Client: The target is regulatory protein GemA from Aeromonas.

Target sequence: MSAIKSDEQSNKPSSDRTRLIRLVQVGRRALGLDEETYRELLTQQSGKRSAAELTLQELEKVLVAMKAAGFKPTVKRPVKGVTSQRLSPVSGALVRAGEIGVIRAVWITMHRHGLLRDGSETALNHYVERQTARINKGIGVAEVAWLSEALAYRVLESLKNWHKREMVKVLQAAKKTVPINEKTGRVAGYQTVLAAFKQIKAETHDGR

Starting minibinder: MSELERILEQRRKKLDEMDEEMAAIFFSSFLGDYFEIKKKYPDPQPELGVSREEFDRLMEEFVEEGIRRGLIPSQ

Modelled complex:
């Protein structure tokens, strides 16, 4: 007996909720989430432990996070001849974790160098959500840990560009030479600018 | 070369591209990922195609590489 009622929860049609809950369960299985990891995902997206407690909008956020992590609800994989080229789900997660690790390293470095007010994982997650919403038709990924490989690459590129711009501003304000690529005449690559920036940070820190 | 070996080689290449400060942060993130994967997949054979012994050996080699590079925090 369903005595108390999804209806009291300011409901949309119950078939929409049932469909979204079912898709979330399919995504849970497809991503290989164990019970504890799945509950953490729900809690992080909604503050709630059970999918039955989520609003339609919260269920959509969970599903978006699962899709960003690589869940594709009705995907037929390409021809069998390319199976040896395809990563297993766990191998794909490990490759993705490598890109996410670089994103975290850049974020923490920006904070240590005084270019970010808040270096926390929470603040990084807000940045990721904003950036992925721009790329993904308004649908943001709530946490850096759930970025797909493609989205992680795009986020990392955006973050490196932002970091480089901030470092160039500091070099210019300090009246230091901004490194230039002699072949193109444009600002040098990220690592070259970073090295120049760290040189002035060392000078300021030691004597200033 | 196993799939895991290729993945770890990619991580070594990323470390080679980073300055030392950033590499230490990246390496710490890897250790967290390793722990979570080990916890989630106590038998890695079905998912990663390597024995438990091979998984542990490769991860320990990568940790030792981080130590040789000076990436372990001094704390």
């Amino acid at each position: 007996m369903s005595a108390i009622k999804s209806d009291e929860q300011s409901n949309k049609p119950s078939s929409d909720r049932t469909r979204l809950i079912r898709l979330v369960q399919v995504g849970r299985r497809a991503l290989g989430l164990d019970e504890e990891t799945y509950r953490e995902l729900l809690t992080q997206q909604s503050g709630k432990r059970s999918a039955a407690e989520l609003t339609l909008q919260e269920l959509e956020k969970v599903l978006v996070a699962m899709k960003a992590a690589g869940f594709k609800p009705t995907v037929k994989r390409p021809v069998k001849g390319v199976t040896s080229q395809r990563l297993s789900p766990v191998s794909g997660a490990l490759v993705r974790a490598g890109e996410i690790g670089v994103i975290r390293a850049v974020w923490i470095t920006m904070h240590r160098h005084g270019l970010l007010r808040d270096g926390s994982e929470t603040a990084l997650n807000h940045y990721v959500e904003r950036q992925t919403a721009r790329i993904n038709k308004g649908i943001g990924v709530a946490e850096v840990a759930w970025l797909s490989e493609a989205l992680a690459y795009r986020v990392l590129e955006s973050l490196k560009n932002w970091h480089k711009r901030e470092m160039v501003k500091v070099l210019q304000a300090a009246k230091k030479t901004v490194p230039i690529n002699e072949k193109t005449g444009r600002v040098a690559g990220y690592q070259t600018v970073l090295a120049a920036f760290k040189q002035i940070k060392a000078e300021t820190h030691d004597g200033r | 070369m196993s799939e895991l070996e290729r993945i770890l080689e990619q991580r070594r290449k990323k470390l080679d591209e980073m300055d030392e400060e950033m590499a230490a942060i990246f390496f710490s993130s890897f250790l967290g990922d390793y722990f979570e994967i080990k916890k989630k997949y106590p038998d890695p054979q079905p998912e990663l195609g390597v024995s438990r012994e091979e998984f542990d050996r490769l991860m320990e080699e990568f940790v030792e590489e981080g130590i040789r590079r000076g990436l372990i925090p001094s704390q």

Consultant: Every structure and outcome here reflects a prediction of the interface, not a laboratory measurement.

Client: Is the binder edit Phe26Gln a gain, a loss or neutral for binding?

Consultant: A large predicted loss. In the binder's second helix, Phe26 lies against target Gly98, Gly101 and Val102. Glycines leave room for a flat ring, which polar glutamine probably replaces poorly. The mutant cannot be placed reliably, so the starting design remains the parent.

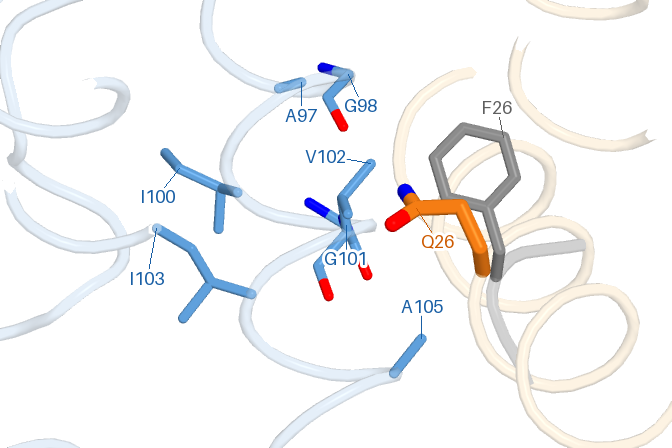
Phe26Gln is overlaid on the parent's pose, old side chain gray and new orange, with target residues including Gly98, Gly101 and Val102 in blue. Here and below, any dashes link polar atoms that lie close in one sampled model; the text follows the consensus of the predictions, so the two can differ.

Client: Would the Ile25Met mutant bind more weakly than the parent, or more strongly?

Consultant: Far more weakly, by prediction, so Ile25 stays. From helix 2 it touches target Ala105, Ile108 and Arg112. Longer, more flexible methionine may fit there badly, though no dependable pose shows how.

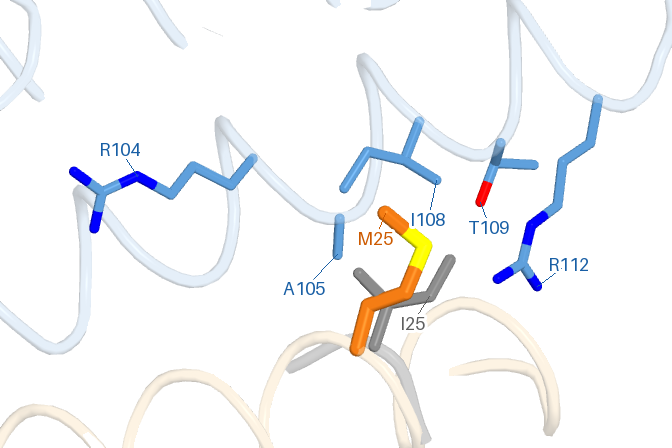
Ile25Met is overlaid on the parent's pose near target Ala105, Ile108 and Arg112.

Client: Suppose Glu21Arg were present. Would this be a poorer binder?

Consultant: Yes, a much poorer one is predicted. Glu21, early in helix 2, forms salt bridges with target Arg112 and Lys198 and a hydrogen bond with target His113. Arginine would presumably be repelled by that positive cluster. The mutant's placement is uncertain, and Glu21 is kept.

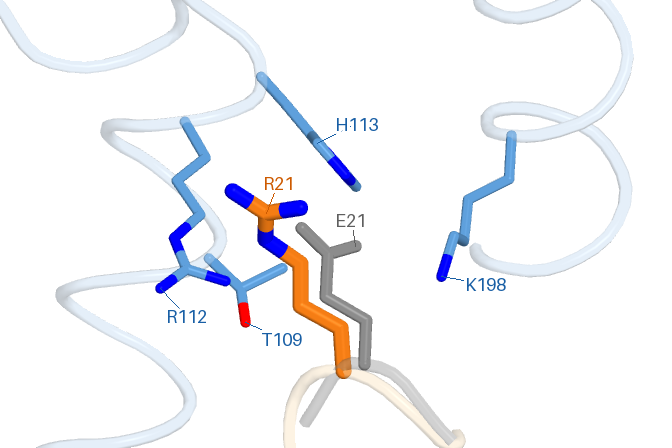
Glu21Arg is overlaid on the parent's pose near target Arg112, His113 and Lys198.

Client: How would you label Glu21Phe, Tyr41Leu and Glu47Tyr together: gain, loss or neutral?

Consultant: A large computed loss, with no trustworthy pose, so none is retained. Phenylalanine cannot make Glu21's salt bridges, while the other edits alter two binder loop residues that rest on target Val90. Losing the charge is a plausible cause, but the three effects cannot be separated.

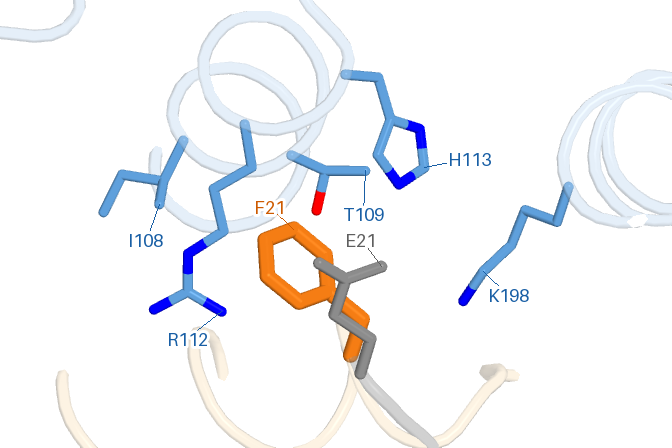
Glu21Phe is overlaid on the parent's pose beside target Arg112, His113 and Lys198.

Client: Would Ser29Phe weaken or strengthen binding?

Consultant: Strengthen it, according to the prediction. Ser29 in helix 2 only grazes target Gly101 and Arg104, whereas phenylalanine lies against target Arg104 and Ile108. The ring probably covers nonpolar surface that serine cannot reach, including the arginine's hydrocarbon stem. This mutant becomes the parent.

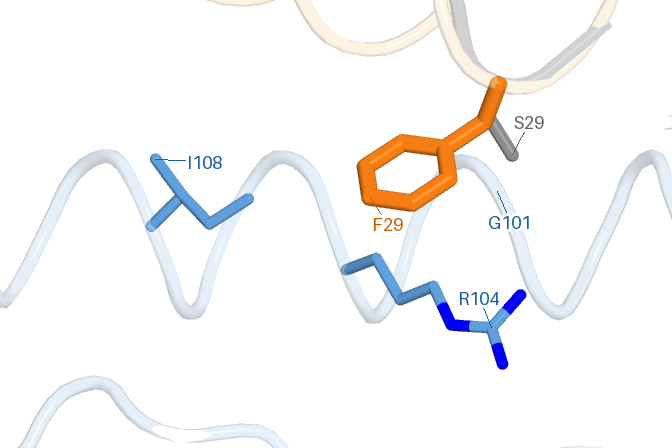
Ser29Phe appears near target Gly101, Arg104 and Ile108, with the old binder overlaid on the new pose.

Client: If we add Ile25Trp, is the binder poorer?

Consultant: Yes, far poorer in the model, and the edit is dropped. No convincing arrangement emerges, but tryptophan may be too bulky for isoleucine's place among target Ala105, Ile108 and Arg112. Taken with methionine, that suggests limited room.

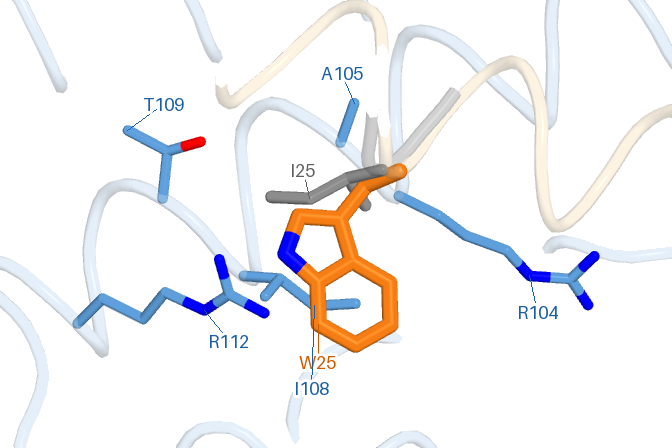
Ile25Trp is overlaid on the parent's pose near target Ala105, Ile108 and Arg112.

Client: Gain, loss or neutral for Arg11Gln?

Consultant: A large predicted gain, giving a new parent. Arg11 in helix 1 hydrogen-bonds to the backbone of target Leu94 and touches target Gly98; glutamine merely brushes Gly98. Meanwhile, binder Phe30 settles onto target Leu94, Ala97 and Gly98. The long arginine may have obstructed closer packing, so giving up a hydrogen bond can pay.

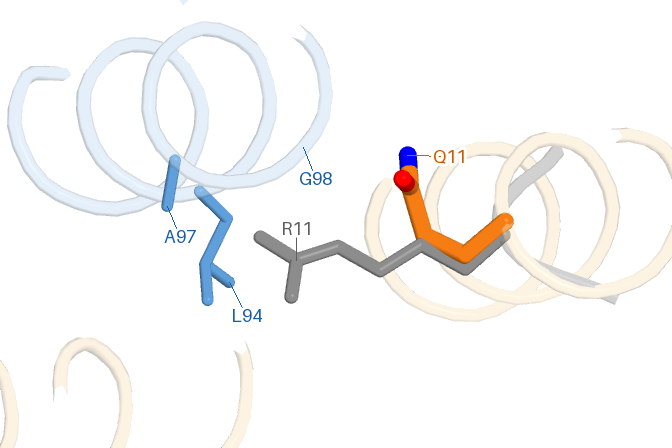
Arg11Gln is shown beside target Leu94, Ala97 and Gly98.

Client: Would the Tyr41Phe mutant bind more weakly or more strongly?

Consultant: Probably neither; predicted binding is roughly equal. This loop tyrosine touches target Pro89 and Val90. Phenylalanine keeps only Val90, and binder Phe30 loses touch with target Leu94. The hydroxyl seems dispensable, but the parent stays.

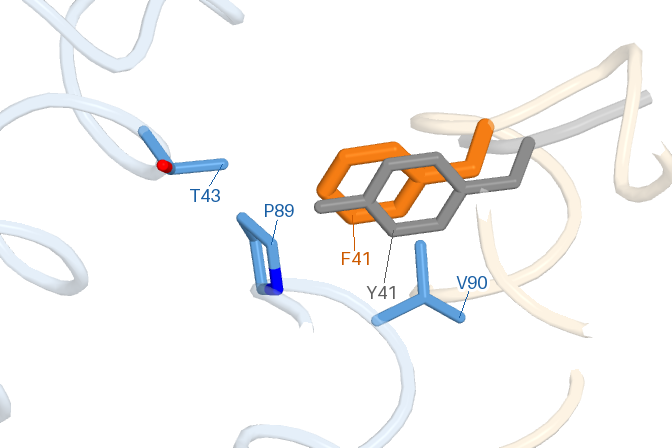
Tyr41Phe is shown with target Pro89 and Val90.

Client: Suppose Glu47Thr were present. Would binding suffer?

Consultant: No, it is modelled as about as good as before. Both loop residues touch target Val90 and hydrogen-bond to target Ser88 through their backbone, which may explain the tolerance. Threonine gives up target Pro89 and adds a backbone hydrogen bond to target Ser91, while binder Leu48 reaches target Leu94. The parent is unchanged.

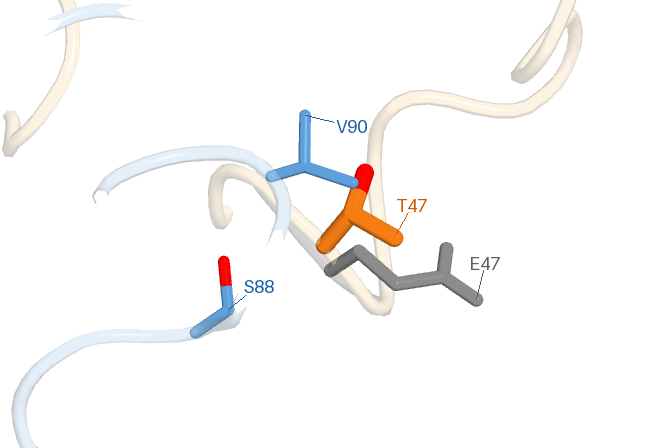
Glu47Thr appears near target Ser88 and Val90, with the old binder overlaid on the new pose.

Client: Which label fits Arg6Val: gain, loss or neutral?

Consultant: Neutral, by prediction. Neither side chain at this helix 1 position makes lasting contact with the target, so there is probably little to change. Arg6 stays.

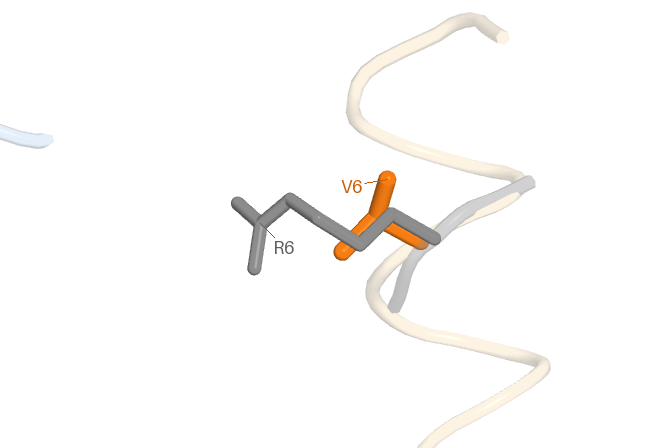
Arg6Val appears with the old binder overlaid on the new pose and no target residue close enough to draw.

Client: Would Ile25Ser, Phe30Lys and Ile37Arg together make binding weaker or stronger?

Consultant: Much weaker, the prediction says, and all are discarded. Along helix 2, Ile25 meets target Ala105, Ile108 and Arg112; Phe30 meets target Leu94, Ala97 and Gly98; and Ile37 meets target Ala93 and Leu94. The mutant has no reliable pose. Making this face polar probably spoils its packing, though no single edit can be blamed.

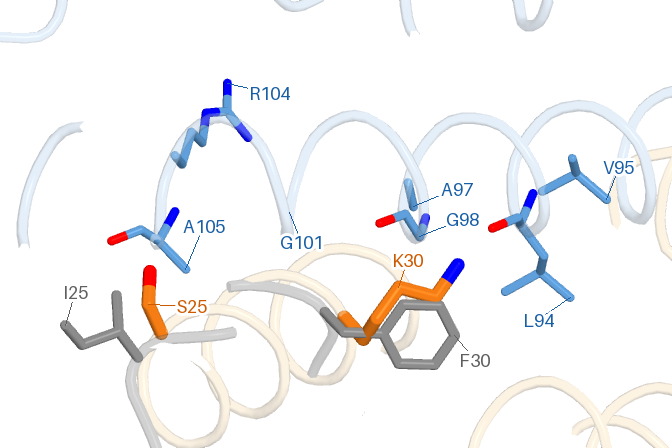
Ile25Ser and Phe30Lys are overlaid on the parent's pose near target Leu94, Ala97, Gly98 and Ala105.

Client: With Ile25Asp alone, would the binder be poorer?

Consultant: No, it is expected to be about as good. Aspartate keeps target Ala105, loses Ile108 and forms a salt bridge with Arg112. Binder Glu21 and Glu47 gain packing on target Arg112 and Ser88 respectively, while binder Phe30 leaves target Leu94. A compact side chain can apparently trade nonpolar contact for charge pairing here. The parent keeps Ile25.

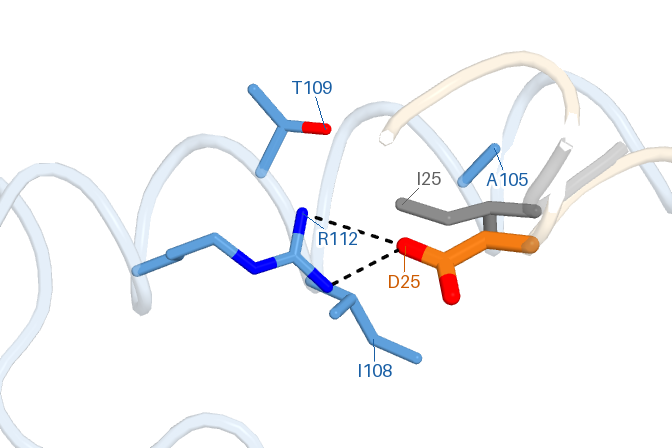
Ile25Asp is shown among target Ala105, Ile108 and Arg112.

Client: Are Phe35Tyr, Glu47Asp and Ser74Ala together a gain, a loss or neutral?

Consultant: A predicted gain, and all three enter the parent. In helix 2, Phe35 has no stable partner, but Tyr35 lies against target Arg19, Arg22 and Leu23, a mixed surface that may suit a ring with a polar tip. Asp47 exchanges contacts with target Ser88, Pro89 and Val90 for a hydrogen bond to Ser91. Binder loop position 74 makes no lasting contact either way. The pose also shifts, and binder Gln45 meets target Val90, so no one edit earns the credit.

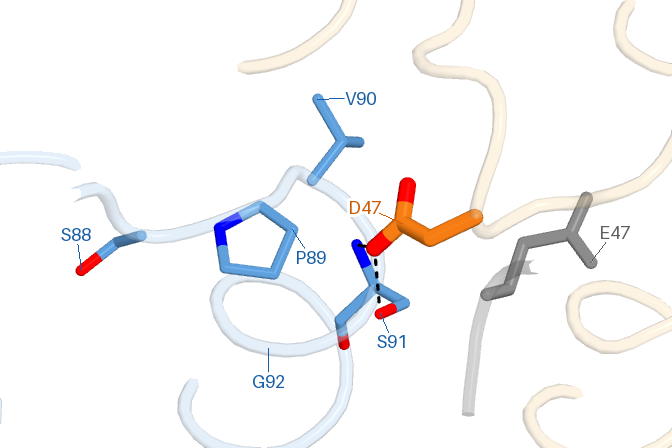
Glu47Asp is shown beside target Ser88, Pro89, Val90 and Ser91.

Client: Would Leu31Phe bind more weakly than this parent, or more strongly?

Consultant: More weakly, by prediction. Leu31 in helix 2 rests on target Val26; phenylalanine meets target Leu23 instead, and the binder shifts. The larger ring may not fit the existing arrangement. Leu31 is retained.

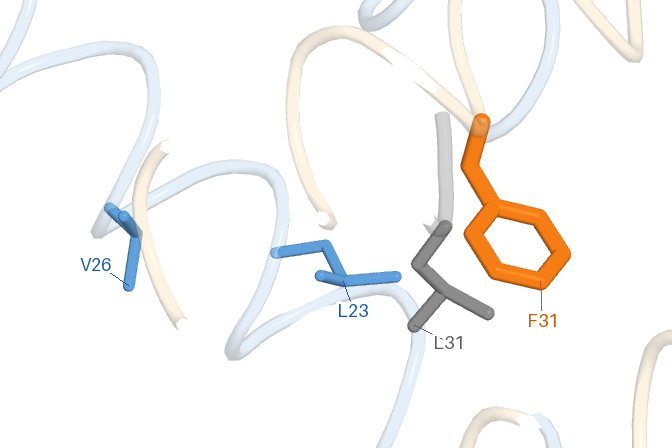
Leu31Phe is shown with target Leu23 and Val26.

Client: Suppose Ile72Leu were present. Would that make a poorer binder?

Consultant: No, computed binding is about the same. Loop residue Ile72 has no consistent contact, while leucine reaches target Gln25. Binder Asp33 and Pro73 also meet target Val75 and Arg28 respectively, and binder Glu64 forms a salt bridge with target Arg22. Why these additions bring no benefit is unclear, and the parent stands.

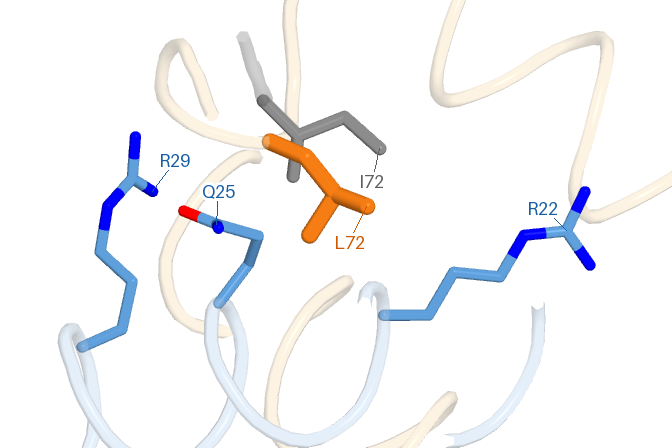
Ile72Leu is shown near target Arg22, Gln25 and Arg29.

Client: How do you label Phe30Thr: gain, loss or neutral?

Consultant: Neutral in the model. Threonine loses the ring's packing on target Leu94, Ala97 and Gly98, only skimming that helix, and binder Gln45 and Asp47 lose contacts too. However, binder Tyr34 now touches target Ala97 and hydrogen-bonds to the backbone of target Leu94, while binder Met22 reaches target Tyr190. These may compensate. Phe30 stays.

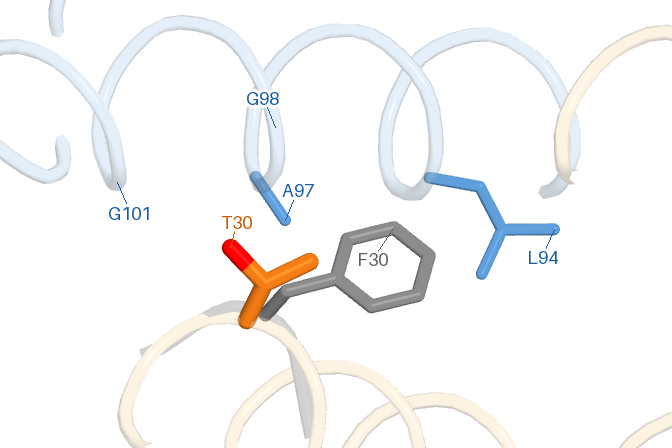
Phe30Thr is shown against target Leu94, Ala97, Gly98 and Gly101.

Client: Would Lys39Trp weaken binding or strengthen it?

Consultant: Probably neither; the predictions are roughly equal. Lys39 in helix 2 has no regular partner, whereas tryptophan leans on target Arg19. Binder Asp19 gains target Leu194 and binder Asp33 gains target Val75, including a hydrogen bond to its backbone, while binder Ile37 loses target Ala93. Added contacts again bring no evident advantage, so the edit is left out.

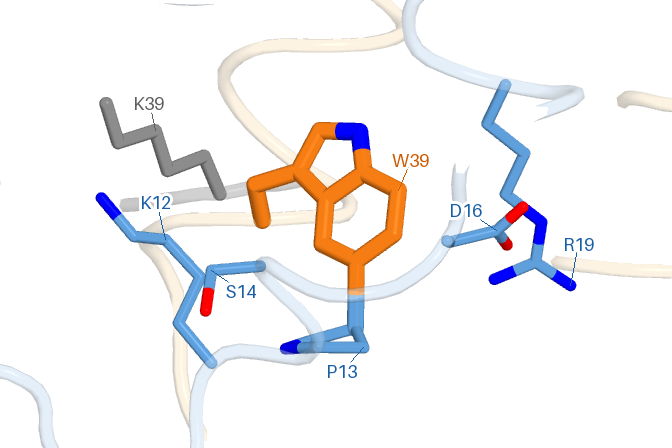
Lys39Trp is shown near target Pro13, Asp16 and Arg19.

Client: Which design is best overall?

Consultant: The one carrying Arg11Gln, Ser29Phe, Phe35Tyr, Glu47Asp and Ser74Ala. It is predicted to bind far better than the start, with a confidently modelled interface.

Final sequence: MSELERILEQQRKKLDEMDEEMAAIFFSFFLGDYYEIKKKYPDPQPDLGVSREEFDRLMEEFVEEGIRRGLIPAQ

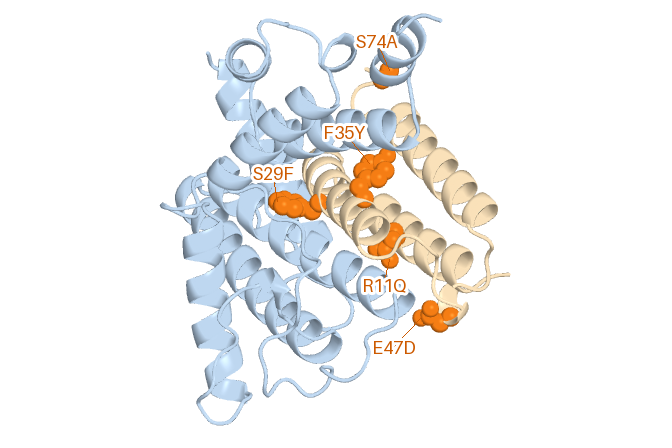
The final complex has the target in pale blue, the binder in pale orange and the side chains that differ from the start as orange spheres.

Client: What does this target want from a binder?

Consultant: The predictions favor a largely nonpolar face on binder helix 2, laid along the target helix from Ala93 to Thr109. That means an aromatic ring at binder position 26 over the target's glycines and another at 29 against target Arg104 and Ile108, supported by binder Met22 and Ile37. Binder position 25 suits compact isoleucine or aspartate, and 30 accepts phenylalanine or threonine. They also favor an acid at binder position 21, facing target Arg112 and Lys198, glutamine over arginine at 11, and leucine at 31 beside target Val26. Binder Tyr35 and Asp47 are supported only as part of a combination.

On the binder, the predictions argue against a positive charge at 21, glutamine at 26, methionine or tryptophan at 25, phenylalanine at 31, and making 25, 30 and 37 polar all at once.